Maturing a nanobody against a Cro/Cl family transcriptional regulator

The target is a Cro/Cl family transcriptional regulator from a Gammaproteobacteria bacterium; proteins of this family typically bind DNA. The chain used here may be one domain of it.

Target sequence: MQGVPLKQLVAELGPAKVGKMLGVSHQGITKAVEAGRDIVITLLSDGKAKGVERSEFPKAKKKAAPD

The binder is a nanobody, a single antibody domain that usually grips its target with three loops, the CDRs, carried on a framework.

Starting binder sequence: QVQLVETGGGLVQAGGSLRLSCVASGGSISDYGMGWFRQAPGKERDFVAGINDDGSTAYYQDSVKGRFTISRDNAKNTVYLQMNSLKPEDTAVYYCKALRLDDSLPFILTAVWGRGTLVTVSS

The predicted pose of the binder on its target:
């Protein structure tokens, strides 16, 4: 499987199954999706899945909000 | 082997509504998560909405949230996309997808795609 965005995979399978794939609680999966984390899921050759979070370096500027 | 056929596409004026249907044959969708994707000319196929196998959770692309509703009827082997408040930007070929996780090791994802149905939203 090429990398699939976490939100898409969770939308199709639900957080419980995605959590099982990653060894993470379904609450952890739901929180990551709700936070908008840019995580891409890949199946590994040993049959396990991993998530890689993408982030810009240096981080993108936020809106001009004071805190 | 599940096969998917989308229907319900067509031409609609902005502000209008359409309901897409995705009917499965050759097997049950009850073990599949289901999704709708769309592809506008010259663009990649993008996620629109998804719903898990028993319909207990559904997620939407931000641009369609509040306007589109995904639902499923496993007894009819069918998934729906209710599209309201349509905009010209929603013009695309809409594809239905079925996804099953075989969680024996190794994990295997099986994906099946429909052929698509064209939605054109005129201004």
């Amino acid at each position: 499987m090429q990398g699939v965005p976490l939100k898409q995979l969770v939308a199709e399978l639900g957080p419980a199954k995605v959590g099982k794939m990653l060894g993470v609680s379904h609450q952890g999966i739901t929180k990551a999706v709700e936070a908008g984390r840019d995580i891409v899921i890949t199946l590994l050759s040993d049959g396990k899945a991993k998530g890689v979070e993408r982030s810009e370096f240096p981080k993108a500027k936020k809106k001009a909000a004071p805190d | 082997q599940v096969q998917l056929v989308e229907t319900g596409g067509g031409l609609v004026q902005a502000g209008g509504s359409l309901r897409l249907s995705c009917v499965a044959s050759g097997g049950s969708i009850s073990d599949y998560g289901m999704g709708w994707f769309r592809q506008a000319p010259g663009k990649e196929r993008d996620f629109v909405a998804g719903i898990n196998d028993d319909g207990s959770t559904a997620y939407y692309q931000d641009s369609v949230k509040g306007r589109f509703t995904i639902s499923r009827d496993n007894a009819k082997n069918t998934v729906y996309l209710q599209m309201n408040s349509l905009k010209p930007e929603d013009t695309a070929v809409y594809y239905c997808k079925a996804l099953r996780l075989d969680d024996s090791l190794p994990f295997i994802l099986t994906a099946v795609w429909g052929r698509g149905t064209l939605v054109t939203v005129s201004s």

Every structure here is a model, and each verdict on binding is computed from how a structure predictor judged the interface, not measured at the bench. Numbers count along each chain as shown.

In the starting model, the second CDR lay along the target's helical segment from Lys7 to Lys17. Binder Asp53 formed a salt bridge with target Lys17, binder Tyr59 rested on Val10, Ala11 and Val33, and the backbones of binder Ile51 and target Ala11 shared a hydrogen bond. Framework residues Phe37 and Phe47 covered target Gln8, while Asp62 paired with target Lys7. The third CDR reached further: Lys97 paired with target Glu12, Asp103 paired with Lys20, and Leu101, Phe107 and Leu109 lay against a greasy stretch including Leu13, Met21 and Leu43. Each trial below altered one or two binder residues in the best design so far.

The first trial combined Gly50Trp, in the second CDR, with Pro106Asn, in the third. The pair ranked far worse, and the starting design was kept. Gly50 had only grazed target Ala11, and Pro106 had rested on Gly47; with both replaced, the model could no longer place the binder with confidence. A large Trp may not fit where Gly had sat, but this pair could not show which mutation did the harm.

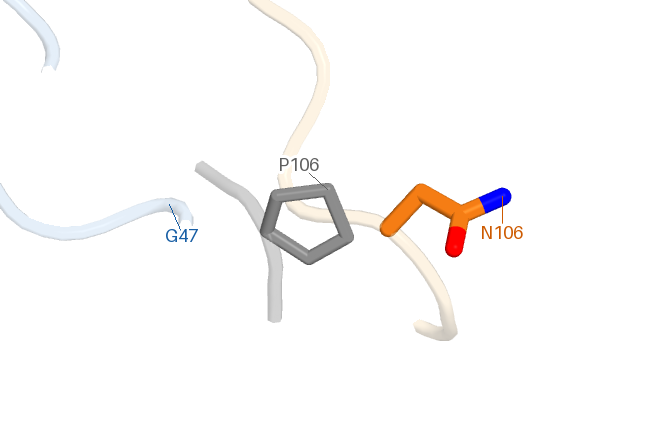
Pro106Asn laid onto the earlier pose, near target Gly47, with the old side chain gray, the new one orange and the target blue. Only one of the repeated predictions is pictured each time, with dashes for its possible hydrogen bonds; some don't hold up in repeat predictions, and the text doesn't count them.

The second trial made Asp53Glu in the second CDR. Computed binding stayed about level, so the best design so far did not change. Asp53 had held a salt bridge with target Lys17, and Glu53 held the same one. Both side chains carry a negative charge, which probably explains the tie.

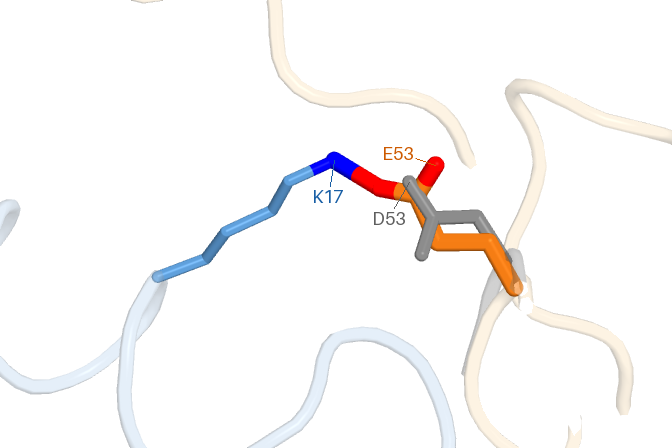
Asp53Glu beside target Lys17.

Next came Gly33Tyr, in the first CDR. It was predicted to diminish binding severely, and the starting design stayed in place. Gly33 had come only lightly near target Glu12, and with Tyr33 the pose became uncertain. The likely trouble is size: a bulky ring replaced a residue with no side chain at a close-set spot.

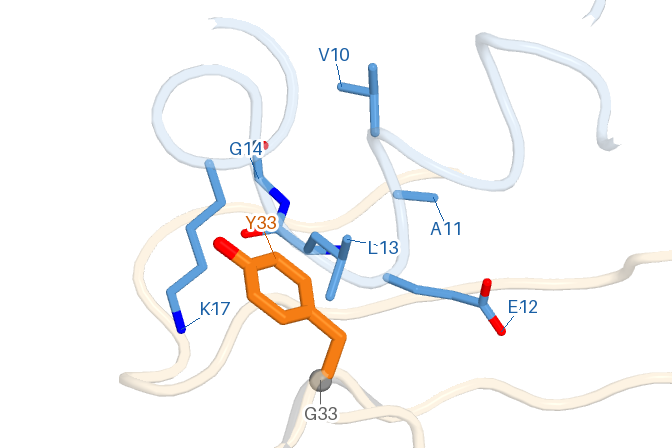
Gly33Tyr laid onto the earlier pose, near target residues from Val10 to Lys17.

The fourth trial returned to position 53 with Asp53Tyr. Computed binding went down sharply, and Asp53 was retained. The salt bridge with target Lys17 was no longer modelled, and no dependable pose replaced it. Tyr has no negative charge to offer Lys17, a plausible reason for the contrast with Glu.

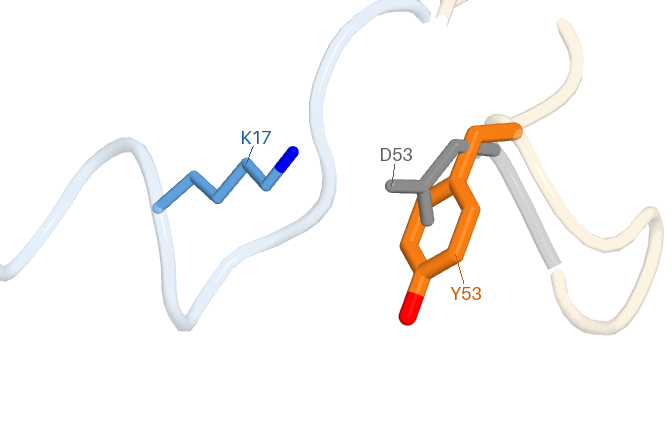
Asp53Tyr beside target Lys17.

The fifth trial paired Leu101Ser with Leu109Phe, both in the third CDR. The double mutant ranked worse, so it was set aside. Leu101 had sat against target Leu13 and Met21, and Leu109 against Met1 and Leu43; neither new residue had a trustworthy placement. Small, polar Ser would be expected to cover Leu13 and Met21 poorly, though the share owed to Phe109 remains unknown.

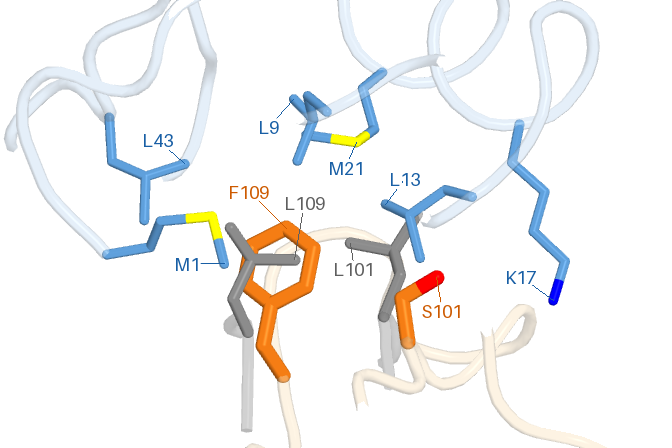
Leu101Ser and Leu109Phe near target Leu13, Met21 and Leu43.

The sixth trial was Phe107Leu, in the third CDR. This mutation ranked better and became the best design so far. Phe107 had touched target Met21 and Lys48, and its backbone had shared a hydrogen bond with that of Gly47. Leu107 kept all of this and also met Leu43, Gly47 and Ala49. A smaller, flexible greasy side chain may simply suit this surface better than a flat ring.

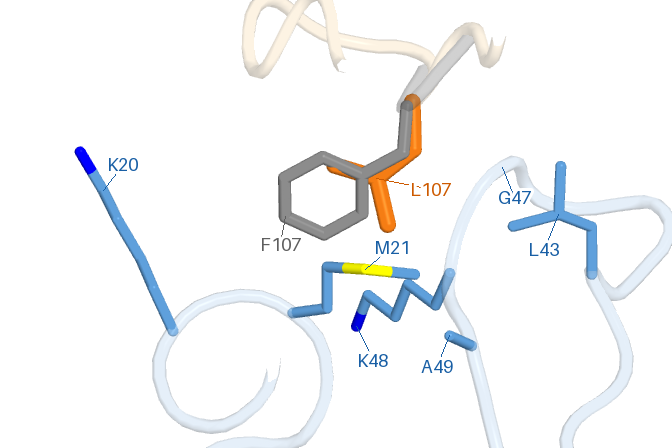
Phe107Leu among target Met21, Leu43, Gly47, Lys48 and Ala49.

With Leu107 now in place, the seventh trial joined Leu101Thr to Pro106Ile in the third CDR. The pair ranked far worse and was not carried forward. Leu101 had covered target Leu13 and Met21, and Pro106 had lain on Gly47, but the model lost confidence in the whole arrangement. Thr is smaller and more polar than Leu, which may have weakened the greasy contact; Ile106 could also have contributed.

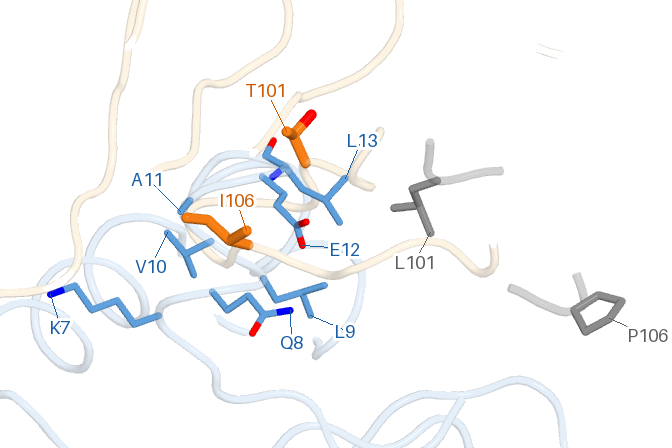
Leu101Thr and Pro106Ile laid onto the earlier pose, with target residues from Lys7 to Leu13 drawn.

The eighth trial tested Gly50Trp by itself. It was predicted to cut binding heavily, leaving the Leu107 design as the best so far. Gly50 had barely met target Ala11, and the Trp variant gave no reliable pose. So Trp50 alone was enough for a large predicted loss, most likely through its bulk, while the effect of Asn106 in the first trial stayed unresolved.

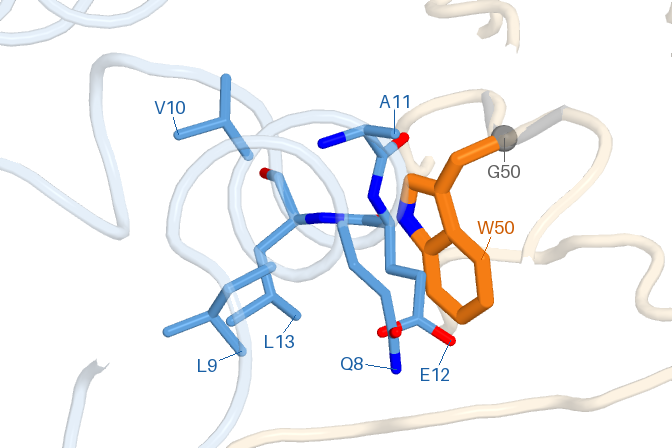
Gly50Trp laid onto the earlier pose, near target residues from Gln8 to Leu13.

The ninth trial made Asn52Lys in the second CDR. Computed binding went down, and Asn52 was kept. Asn52 had made only faint contact with target Ala11, Glu12, Leu13 and Gly14, whereas Lys52 leaned firmly on Gly14. That apparent gain does not explain the poorer ranking, and the contacts offer no clear reason for it.

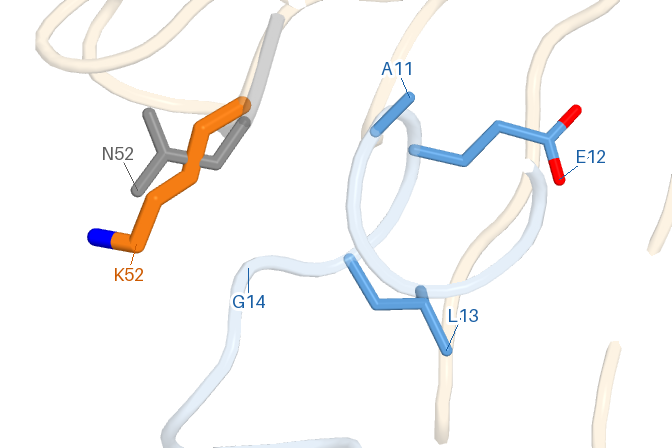
Asn52Lys near target Ala11, Glu12, Leu13 and Gly14.

The tenth trial combined Ala58Thr, in the second CDR, with Leu107Ser, in the third. The combination ranked far worse and was dropped. Ala58 had no steady contact with the target, while Leu107 had touched Met21, Leu43, Gly47, Lys48 and Ala49; the new pose could not be trusted. Swapping a greasy side chain for a small polar one at 107 is the likelier cause, but Thr58 was not tested separately.

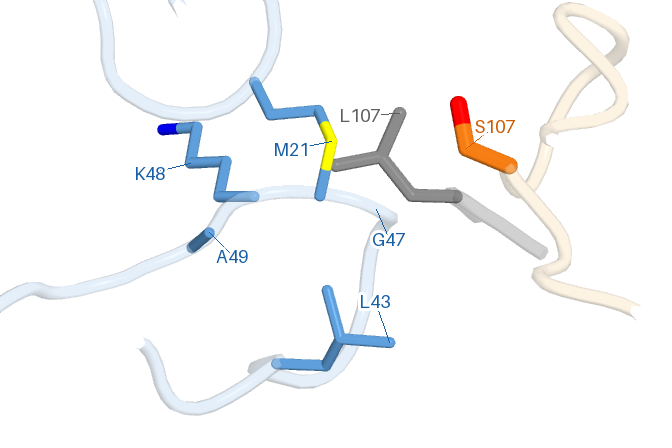
Leu107Ser near target Met21, Leu43, Gly47, Lys48 and Ala49.

The eleventh trial was Asp53Gly. It ranked far worse, so Asp53 again remained. Gly has no side chain to pair with target Lys17, and the model did not settle on a confident pose. Together with the Glu and Tyr results, this suggests that a negative charge at 53 matters.

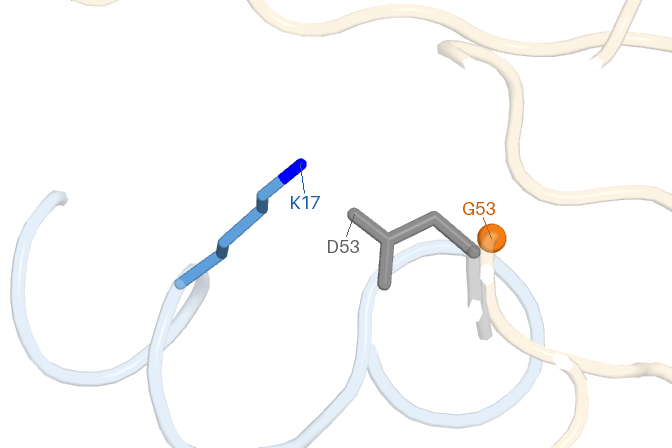
Asp53Gly beside target Lys17.

The twelfth trial put Asn52Thr in the second CDR together with Leu99Phe in the third. Predicted binding suffered a large loss, and the best design so far was unchanged. Asn52 had made only light contacts, while Leu99 had lain against target Glu12 and Leu13. Neither replacement was placed reliably. Phe99 is bulkier than Leu, which may have disturbed the fit, but the two effects cannot be separated.

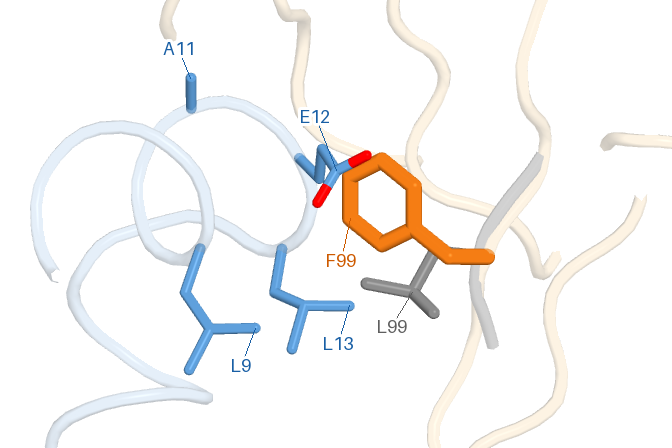
Leu99Phe laid onto the earlier pose, near target Leu9, Ala11, Glu12 and Leu13.

The thirteenth trial paired Asn52Leu with Pro106Ala, in the second and third CDRs. The double mutant ranked far worse and was rejected. Asn52 had skimmed target residues Ala11 to Gly14, and Pro106 had rested on Gly47; afterward the pose was unreliable. With no dependable contacts to compare, the cause stays open, as does each mutation's share.

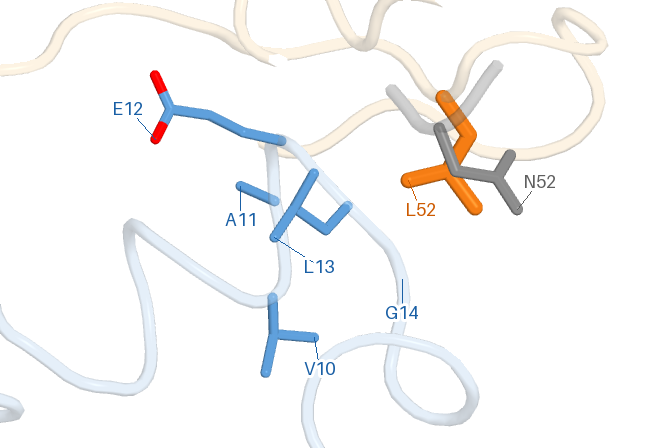
Asn52Leu near target residues from Val10 to Gly14.

The fourteenth trial joined Asp31Asn, in the first CDR, to Gly50Pro, in the second. This pair ranked worse, and neither mutation was kept. Pro50 met target Gln8, Ala11 and Glu12, and Tyr59 gained Lys7. Against that, Asn31 lost a faint touch to Lys17, Phe47 lost Ala11, Tyr59 lost Val10, and the backbone hydrogen bond between Ile51 and Ala11 disappeared. The added bulk at 50 may have shifted its neighbors, at a net cost.

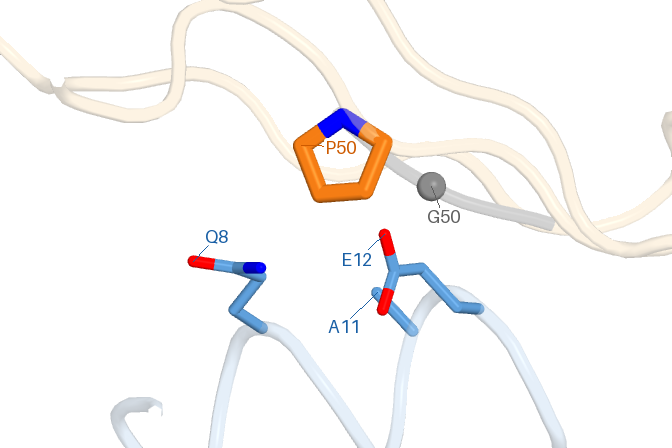
Gly50Pro near target Gln8, Ala11 and Glu12.

The fifteenth trial made Leu105Gly/Ile108Thr in the third CDR. Computed binding went up, and both mutations entered the best design so far. Neither Leu105 nor Ile108 had held a steady target contact; Gly105 made none either, and Thr108 only grazed Leu43. The contacts do not account for the gain, nor do they show which mutation brought it.

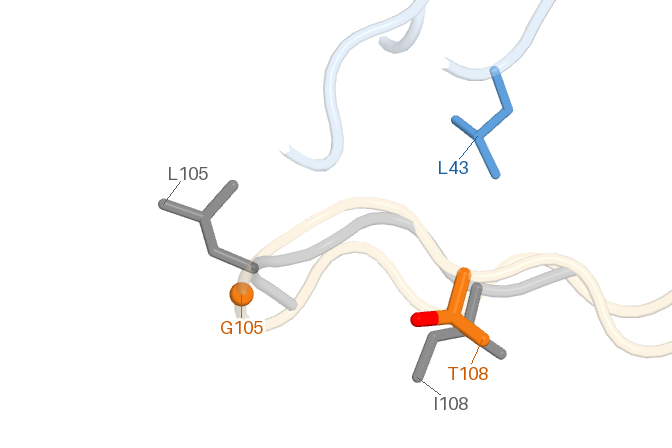
Leu105Gly and Ile108Thr near target Leu43.

The sixteenth trial was Tyr59Ile in the second CDR. It was predicted to boost binding and became the new best. Tyr59 had lain on target Val10, Ala11 and Val33; Ile59 kept Val10 and Ala11, gave up Val33 and met Lys7. Nearby, Asn52 now rested on Leu13 and Thr57 on Gly14. A compact greasy side chain may suit Val10 and Ala11 while letting its neighbors settle closer.

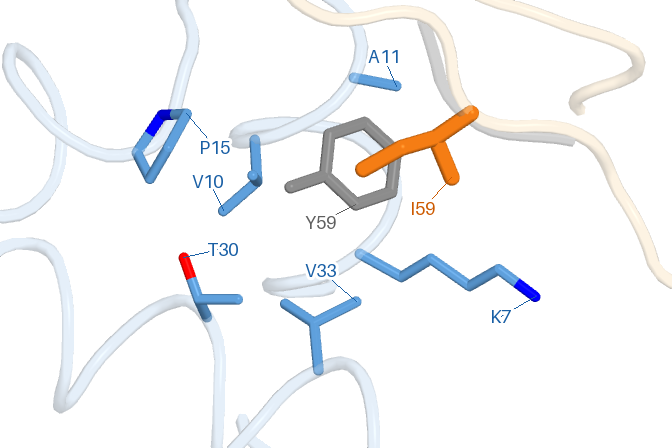
Tyr59Ile near target Lys7, Val10, Ala11 and Val33.

The overall best was this last design, carrying Tyr59Ile, Leu105Gly, Phe107Leu and Ile108Thr. It ranked far better than the starting design, although confidence in its modelled interface was only moderate.

Final binder sequence: QVQLVETGGGLVQAGGSLRLSCVASGGSISDYGMGWFRQAPGKERDFVAGINDDGSTAIYQDSVKGRFTISRDNAKNTVYLQMNSLKPEDTAVYYCKALRLDDSGPLTLTAVWGRGTLVTVSS

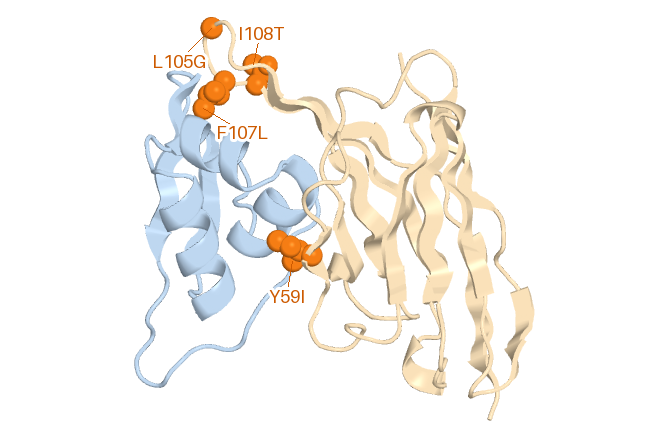
The whole final complex, target pale blue and binder pale orange, with the side chains that differ from the start as orange spheres.

Taken together, the predictions favor a binder that matches charge with charge and covers the greasy patches with modest side chains. Position 53 needs a negative charge for target Lys17: Asp and Glu ranked alike, while Tyr and Gly ranked far worse. Position 107 favors Leu over Phe against Met21, Leu43 and Ala49, and Ser there fell in a failed pair. Position 59 favors Ile over Tyr beside Val10 and Ala11. Leu101 is best left greasy over Leu13 and Met21, since Ser and Thr both appeared in losing pairs, though never alone.

Positions 33 and 50 favor Gly. Tyr33 and Trp50 each brought a large predicted loss alone, and Pro50 ranked worse alongside Asn31. Asn52 is also best kept: Lys ranked worse alone, and Thr and Leu were in pairs that ranked far worse. Leu99 and Pro106 look worth keeping too, but their replacements were never judged separately. The salt bridges from Asp62 to Lys7, Lys97 to Glu12 and Asp103 to Lys20 persisted in the final model; they were not tested by mutation, so keeping them is a sensible default rather than a demonstrated need.